Client: A tryptophan on one of the target's strands stands out in this site. The target is a DUF4879 domain-containing protein from Pseudoalteromonas, and the binder is a nanobody, numbered sequentially rather than by an antibody scheme.

Target: MVRSQQGGDQTILAGDFSTGSTNHGGSYLFVYAWQVGYGNPNNATMNGLSKSAALREARCGSNLHRCQAGETVTGWLYGWDFTGQSAGQVKASANSVASPFGYWSDSLYIN

Starting binder: DVQLQASGGGSVQAGGSLRLSCVASQNIDNFLSVGWYRQVPGSQRERVALIFDDRTDYAGSVEGRFTISRDNAKNSIYLQMNNLKPEDSAVYYCRAGDRPTYWGQGTQVTVSS

Structure prediction before any mutation:
Amino acid sequence: MVRSQQGGDQTILAGDFSTGSTNHGGSYLFVYAWQVGYGNPNNATMNGLSKSAALREARCGSNLHRCQAGETVTGWLYGWDFTGQSAGQVKASANSVASPFGYWSDSLYIN
Amino acid sequence: DVQLQASGGGSVQAGGSLRLSCVASQNIDNFLSVGWYRQVPGSQRERVALIFDDRTDYAGSVEGRFTISRDNAKNSIYLQMNNLKPEDSAVYYCRAGDRPTYWGQGTQVTVSS
């Protein structure tokens, strides 16, 4: 998901490579990713900026909702703050922390 | 299975005020964001006001006139609308969540000149 003052909240579907006709920017810009399974976020990059995740939150259930007490974690929500950027390619990644250990990455062009 | 109940709409003359309320069936801290959107027939829903983290954001057309707030103890989101204009006439929807997004049923606001 991309959230900005100019473009609002935009859900990004699997297979999307850009925000399409929606322009983003303004007084804030956030990029969110949901990871199924266990992992840790790496720095994300946009327009030469490298940012650590501003948000890392455990998620539960098949919909990756916010966990209630006693629920088993099924995934994670990551958020990166790219406020001040308006257009460019975002690259984000995470490492798996469970067997088999792996590396997830994805990119999105933000208009 | 999150329920959002919007209320407080009505008819008012230009320059008047209304306060919208939205009650959630769960703690509103459970959502990445909460906010108000509005829609006129034949148009897409537009963002009016949003709370996420410790930030608030307003559409330019309502900034300085509308104030969004929340009361976590009451699981409620509010929109104070002051100095209403005829162009503010719309169905107002509260919104909560991230994945998925939840919508209230809407409440009609009508501003006559």
């Amino acid at each position: 998901m991309v959230r900005s003052q100019q473009g609002g909240d935009q859900t990004i579907l699997a297979g999307d490579f850009s925000t399409g006709s929606t322009n983003h920017g303004g007084s804030y810009l956030f990029v969110y990713a949901w990871q199924v399974g266990y992992g840790n976020p790496n720095n994300a990059t946009m327009n030469g900026l490298s940012k650590s995740a501003a948000l890392r939150e455990a998620r539960c259930g098949s919909n990756l909702h916010r966990c209630q007490a006693g629920e088993t974690v099924t995934g994670w929500l990551y958020g990166w703050d790219f406020t001040g950027q308006s257009a460019g390619q975002v690259k984000a990644s995470a490492n798996s922390v469970a067997s088999p250990f792996g590396y997830w990455s994805d990119s999105l062009y933000i208009n | 299975d999150v329920q959002l109940q919007a209320s407080g709409g009505g008819s008012v003359q230009a320059g008047g005020s209304l306060r919208l309320s939205c009650v959630a069936s769960q703690n509103i801290d459970n959502f990445l964001s909460v906010g108000w959107y509005r829609q006129v027939p034949g148009s897409q829903r537009e963002r009016v006001a949003l709370i996420f983290d410790d930030r608030t954001d307003y559409a330019g057309s309502v900034e300085g006139r509308f104030t969004i707030s929340r009361d976590n103890a009451k699981n409620s989101i509010y929109l104070q609308m002051n100095n209403l204009k005829p162009e503010d006439s719309a169905v107002y929807y509260c919104r909560a969540g991230d994945r998925p997004t939840y919508w209230g049923q809407g409440t009609q606001v009508t501003v006559s000149s």

Consultant: That is target Trp34, which meets the binder's CDR3 loop. All structures and effects on binding here are computed predictions, not measurements. Each mutant alters the template, meaning the best binder so far.

Client: If p.Asp29Trp in CDR1 and p.Gly97Leu in CDR3 were made, would binding suffer?

Consultant: No, predicted binding improves, and this becomes the template. Trp29 keeps the backbone hydrogen bond to target Arg66 and adds packing against it. Leu97 reaches target Met1, where glycine has no stable contact. Either substitution could be responsible.

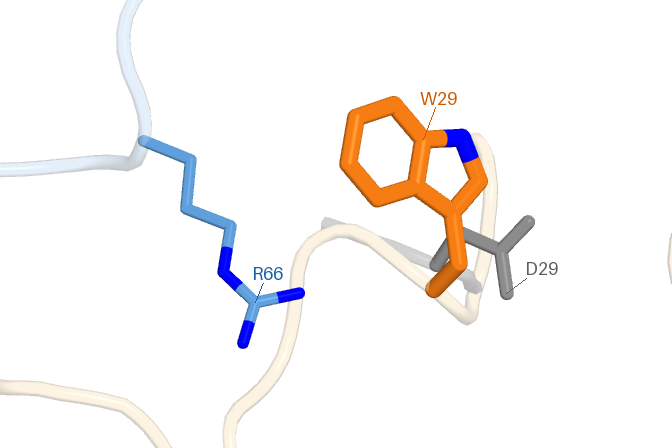
Position 29 with p.Asp29Trp beside target Arg66, with the old side chain gray, the new one orange and the target blue. Here and below, any dashes link polar atoms that lie close in one sampled model; the text counts only contacts that most of the models share.

Client: Would p.Phe52Leu in CDR2 strengthen the grip?

Consultant: No, the predicted grip weakens sharply. Phe52 rests against target Arg3 and Tyr28, whereas the mutant cannot be placed reliably. Those flat side chains probably suit an aromatic ring better than a branched chain.

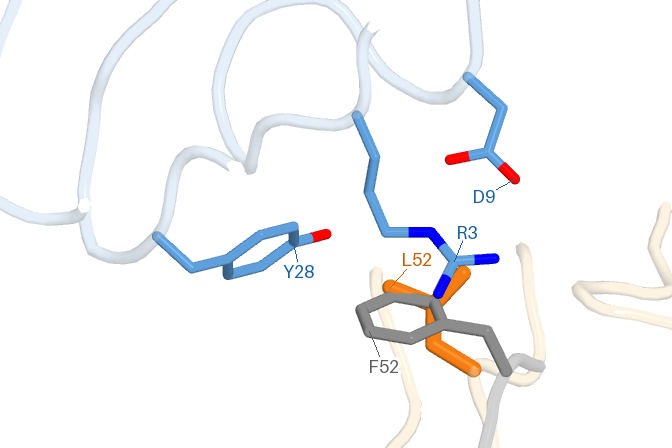
The p.Phe52Leu substitution near target Arg3, Asp9 and Tyr28.

Client: Is p.Arg99Thr in CDR3 an improvement or a regression?

Consultant: Neither; it is predicted to perform on par, so the template stays. Arg99 lies against target Trp34 and Leu64. Threonine keeps Leu64, adds target Asn63 and hydrogen-bonds to Trp34, so a positive charge seems dispensable here.

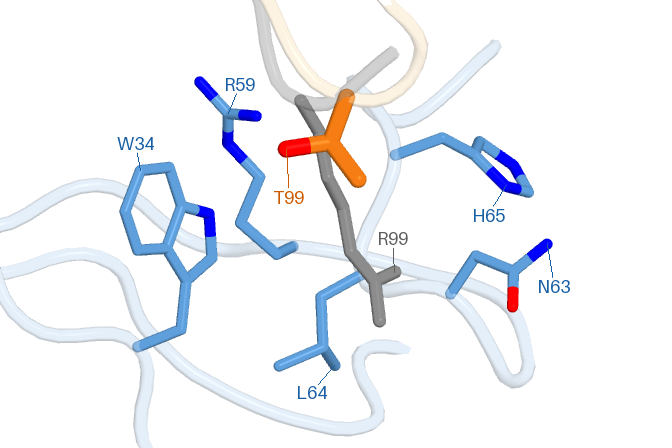
The p.Arg99Thr substitution near target Trp34, Asn63 and Leu64.

Client: Would p.Ser33Lys in CDR1 with p.Leu50Lys in CDR2 bind any differently?

Consultant: Yes, far more weakly in the prediction, with no dependable binding arrangement. In the template, Ser33 hydrogen-bonds to target Asp9, and Leu50 covers target Gly8 and Asp9. Lysines complement that aspartate's charge but may be too long to fit.

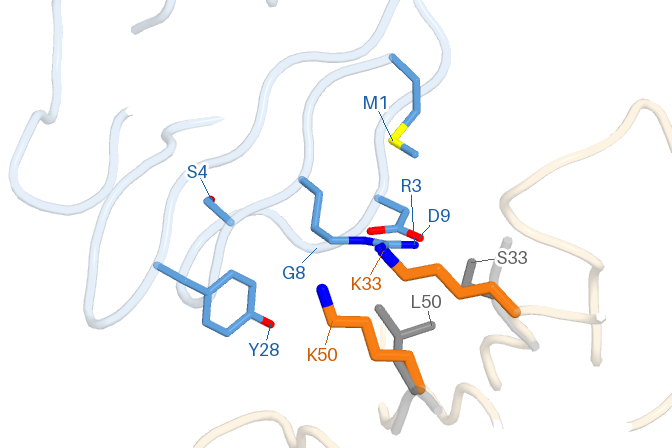
Both p.Ser33Lys and p.Leu50Lys, overlaid on the template's pose near target Gly8 and Asp9.

Client: Would binding suffer with p.Leu97Pro and p.Arg99Gln?

Consultant: Yes, predicted binding suffers badly. The template's contacts with target Met1, Trp34 and Leu64 give way to an uncertain placement. Proline may distort CDR3, but its effect cannot be separated from glutamine's.

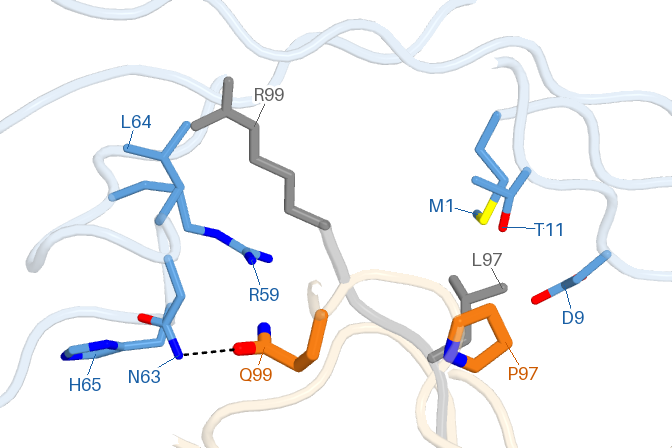
Both p.Leu97Pro and p.Arg99Gln, near target Met1, Asn63 and Leu64.

Client: Would p.Ser33Arg alone tighten the hold?

Consultant: No, the modelled hold is much weaker, and no credible complex emerges. Serine's small hydroxyl already reaches target Asp9. Arginine probably crowds that spot and may repel nearby target Arg3.

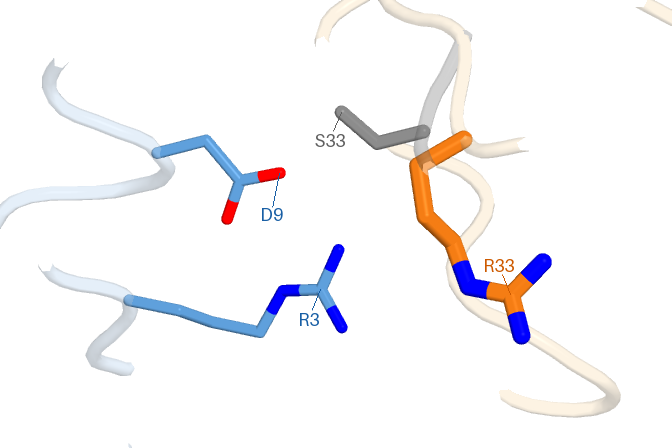
The p.Ser33Arg substitution, overlaid on the template's pose near target Arg3 and Asp9.

Client: Is p.Phe52Trp with p.Pro100Met in CDR3 a step forward or back?

Consultant: A predicted step forward, and both enter the template. Trp52 keeps target Arg3 and Tyr28 and also reaches target Phe30. Pro100 only grazes target Asn63, and Met100 has no lasting contact. The broader ring is a plausible cause, though removing proline could also help the loop.

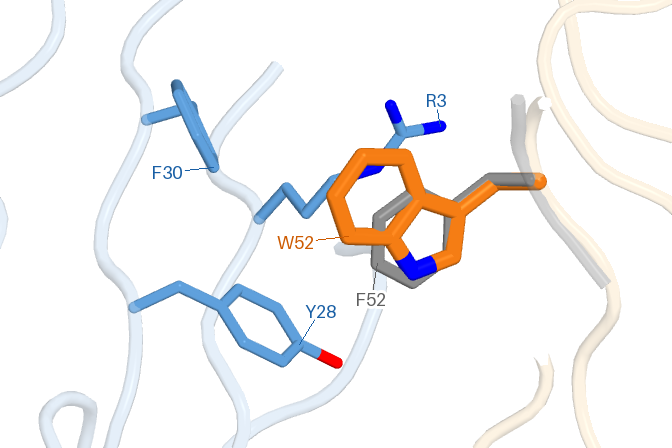
The p.Phe52Trp substitution near target Arg3, Tyr28 and Phe30.

Client: Would p.Leu32Phe with p.Ser33Gln, both in CDR1, change binding?

Consultant: Yes, it is expected to be far weaker, with no trustworthy pose. Leu32 nestles against target Met1, Trp34 and Leu77 and makes a backbone hydrogen bond to target Arg3, while Ser33 bonds to target Asp9. Enlarging both probably overfills a close fit.

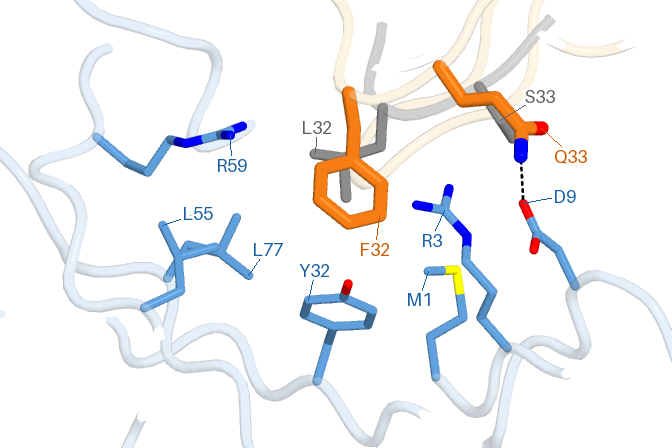
Both p.Leu32Phe and p.Ser33Gln, near target Met1, Arg3, Asp9 and Leu77.

Client: If p.Arg99Gly were made, would binding suffer?

Consultant: Yes, severely, by prediction, and the binder's placement becomes unreliable. Glycine has no side chain to lay against target Trp34 and Leu64, and it may loosen the loop. Since threonine is tolerated, lost charge is an unlikely explanation.

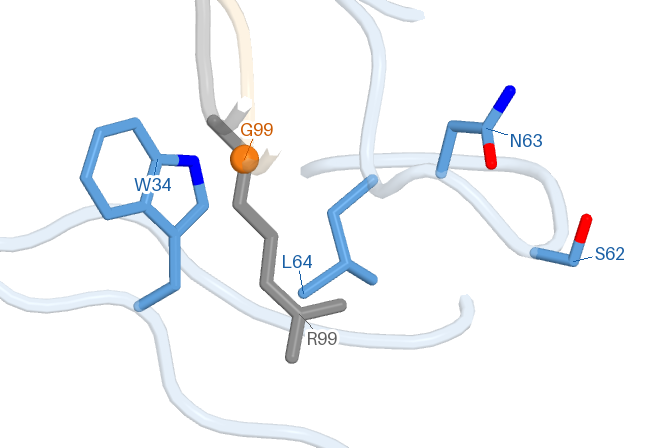
The p.Arg99Gly substitution near target Trp34 and Leu64.

Client: Would p.Arg95Ser with p.Asp98Leu, both in CDR3, strengthen the grip?

Consultant: No, the computed grip weakens greatly. Ser95 loses arginine's hydrogen bond to the backbone of target Asp9. Leu98 trades a salt bridge with target Arg59 for packing against target Asn63 and His65. The new contacts apparently cannot replace those polar links.

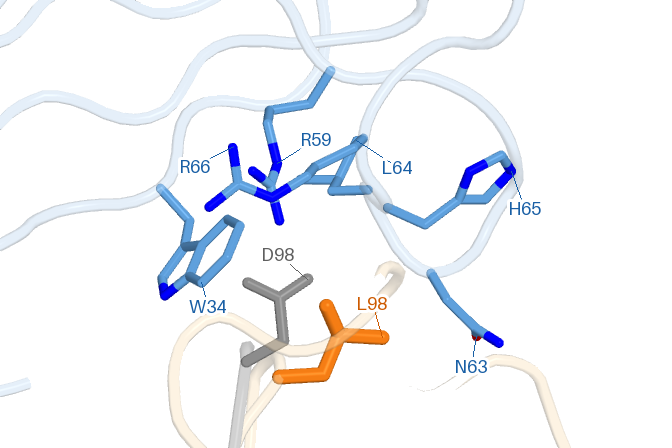
The p.Asp98Leu substitution near target Arg59, Asn63 and His65.

Client: Is p.Arg95Tyr with p.Arg99Tyr an improvement or a regression?

Consultant: A predicted regression. Tyr95 packs against and hydrogen-bonds to target Asp9, replacing arginine's bond to its backbone. Tyr99 keeps target Trp34 and Leu64 and adds Asn63. These contacts do not readily explain the decline.

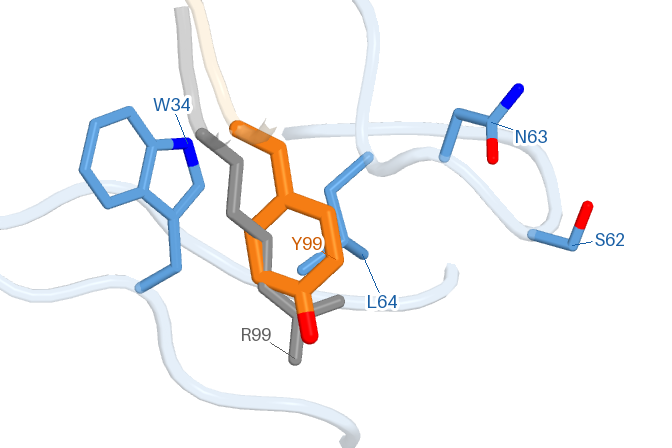
The p.Arg99Tyr substitution near target Trp34, Asn63 and Leu64.

Client: Would p.Leu50Ile with p.Arg99Pro bind any differently from the template?

Consultant: Yes, much more weakly as modelled, without a convincing pose. Leu50 ordinarily touches target Asp9, and Arg99 touches target Trp34 and Leu64. Isoleucine branches nearer the backbone and proline restricts it, so either could spoil the fit.

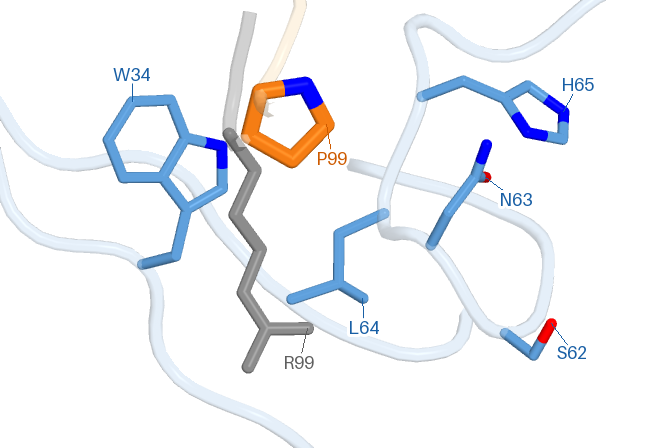
The p.Arg99Pro substitution near target Trp34 and Leu64.

Client: Would p.Trp52Phe with p.Arg99Leu hurt binding?

Consultant: Yes, predicted binding drops. Phe52 keeps target Arg3 and Tyr28 but loses Phe30, while Leu99 retains target Trp34 and Leu64. That fits a preference for the larger ring without isolating it.

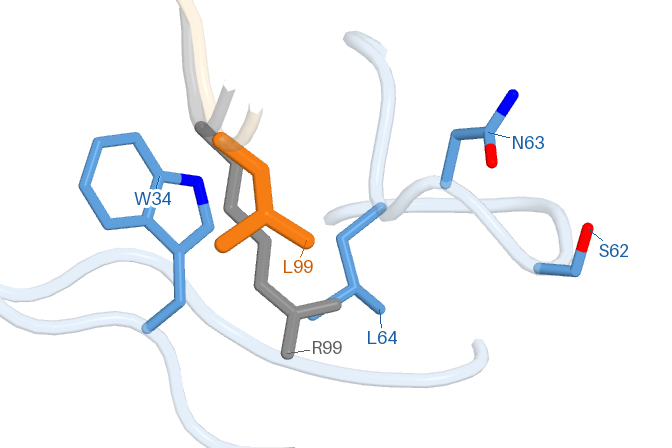
The p.Arg99Leu substitution near target Trp34 and Leu64.

Client: Would p.Leu32Ala with p.Leu97Phe give a firmer hold?

Consultant: No, the expected hold is far weaker, and the docking is unresolved. Alanine is probably too short to replace leucine against target Met1, Trp34 and Leu77. Phenylalanine may also crowd the place where Leu97 meets target Met1 and Asp9.

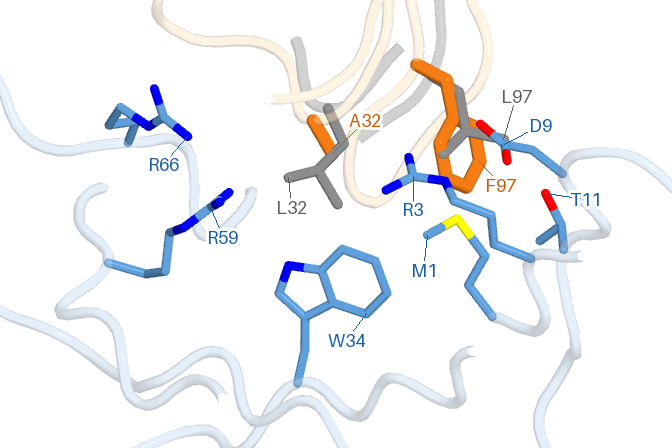
Both p.Leu32Ala and p.Leu97Phe, near target Met1, Asp9 and Trp34.

Client: Is p.Thr101Leu in CDR3 a gain or a loss?

Consultant: Neither; predicted binding is comparable, and the template keeps threonine. Leucine gives up a hydrogen bond to target Thr11 and only brushes it, suggesting that this bond contributes little.

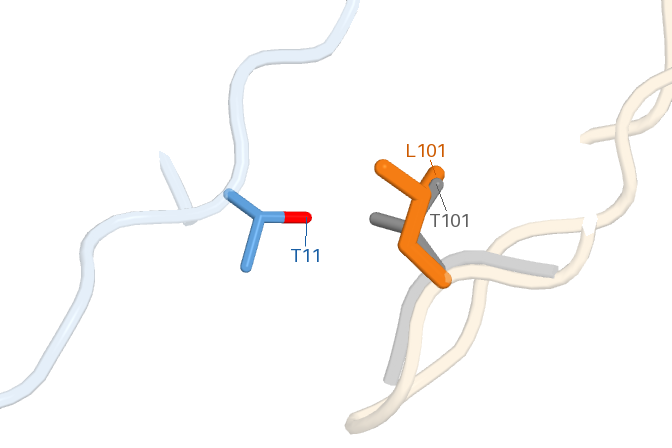
The p.Thr101Leu substitution beside target Thr11.

Client: Would the reversion p.Trp29Asp make any difference to binding?

Consultant: No, essentially none is predicted, and Trp29 stays. Both residues make the backbone hydrogen bond to target Arg66. This points to Leu97 as the source of the first mutant's gain, although the template has since changed.

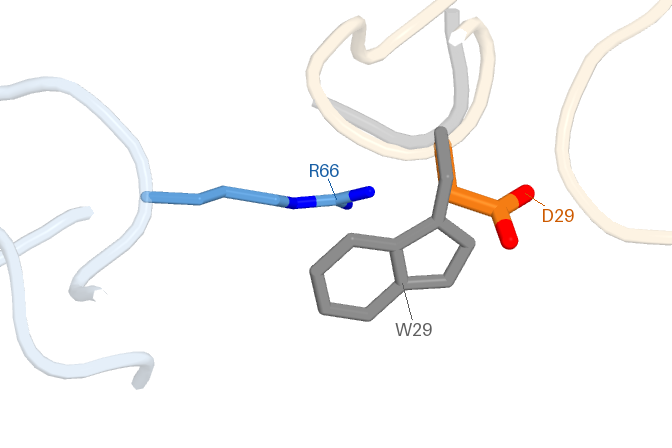
The p.Trp29Asp substitution beside target Arg66.

Client: If p.Asp57Asn were made in CDR2, would binding suffer?

Consultant: No, predicted binding improves, making this the template. Asn57 keeps the hydrogen bond to target Tyr28, though not the packing, and bonds to the backbone of target Gln5 in place of binder Arg47. Unlike aspartate, its amide can donate a hydrogen bond, which may explain the gain.

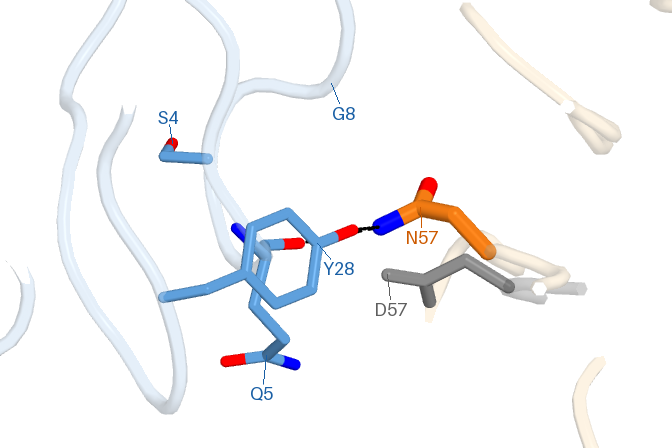
The p.Asp57Asn substitution near target Gln5 and Tyr28.

Client: Would p.Leu50Ile with p.Leu97Phe strengthen the grip?

Consultant: No, the modelled grip is much weaker. Ile50 still meets target Gly8 and Asp9, and Phe97 extends from target Met1 to Thr11 and Trp34. However, binder Arg95 shifts its hydrogen bond from the target's Asp9 backbone to Thr11, and binder Thr101 loses its own. The ring may displace its neighbours, but neither substitution is tested alone.

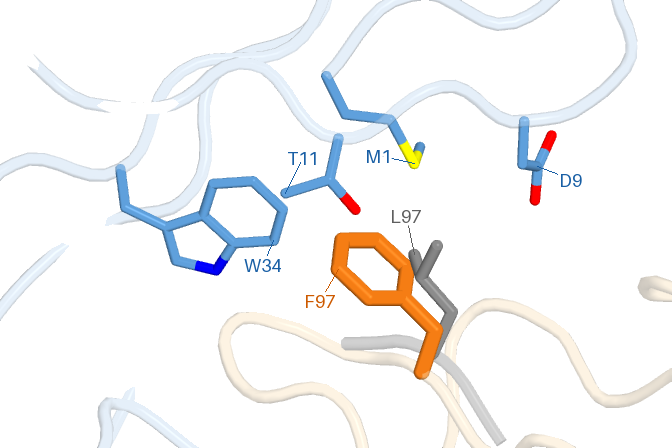
The p.Leu97Phe substitution near target Met1, Asp9, Thr11 and Trp34.

Client: Is p.Trp52Val with p.Asp98Trp an improvement or a regression?

Consultant: A large predicted regression, with no reliable complex. Valine removes the ring lying against target Arg3 and Tyr28, and Trp98 cannot form aspartate's salt bridge with target Arg59. Either loss could matter.

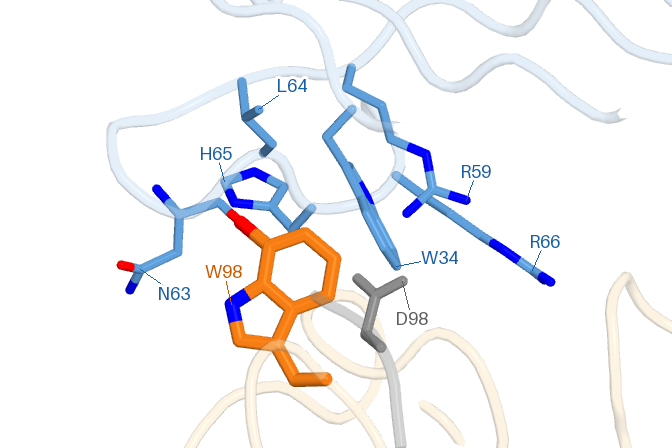
The p.Asp98Trp substitution near target Trp34 and Arg59.

Client: Which design comes out best overall?

Consultant: The one carrying p.Asp29Trp, p.Phe52Trp, p.Asp57Asn, p.Gly97Leu and p.Pro100Met. Its predicted binding is far better than the starting binder's, with moderate confidence in the interface.

Final binder: DVQLQASGGGSVQAGGSLRLSCVASQNIWNFLSVGWYRQVPGSQRERVALIWDDRTNYAGSVEGRFTISRDNAKNSIYLQMNNLKPEDSAVYYCRALDRMTYWGQGTQVTVSS

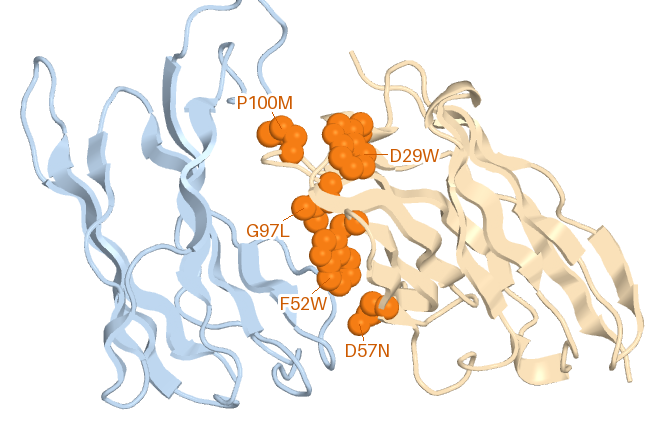
The whole final complex, with the target pale blue, the binder pale orange and the changed side chains as orange spheres.

Client: So what does this target want from a binder?

Consultant: The predictions favor an aromatic ring at binder position 52, probably tryptophan, against target Arg3 and Tyr28, and asparagine at 57 linking target Tyr28 to the Gln5 backbone. They favor a small serine at 33 facing target Asp9. Position 99 appears to need a side chain against target Trp34 and Leu64, with arginine or threonine serving.

From paired substitutions, and so less certainly, they favor leucines at 32 and 97 around target Met1 and at 50 over target Gly8 and Asp9. The same caution applies to binder Arg95 at the target's Asp9 backbone and binder Asp98 opposite target Arg59. Positions 29 and 101 look more tolerant.

They disfavor long side chains at 33, losing the ring at 52 and glycine at 99. Mutants with proline at 97 or 99, or phenylalanine at 32 or 97, also fare poorly, even where the extra bulk adds contacts.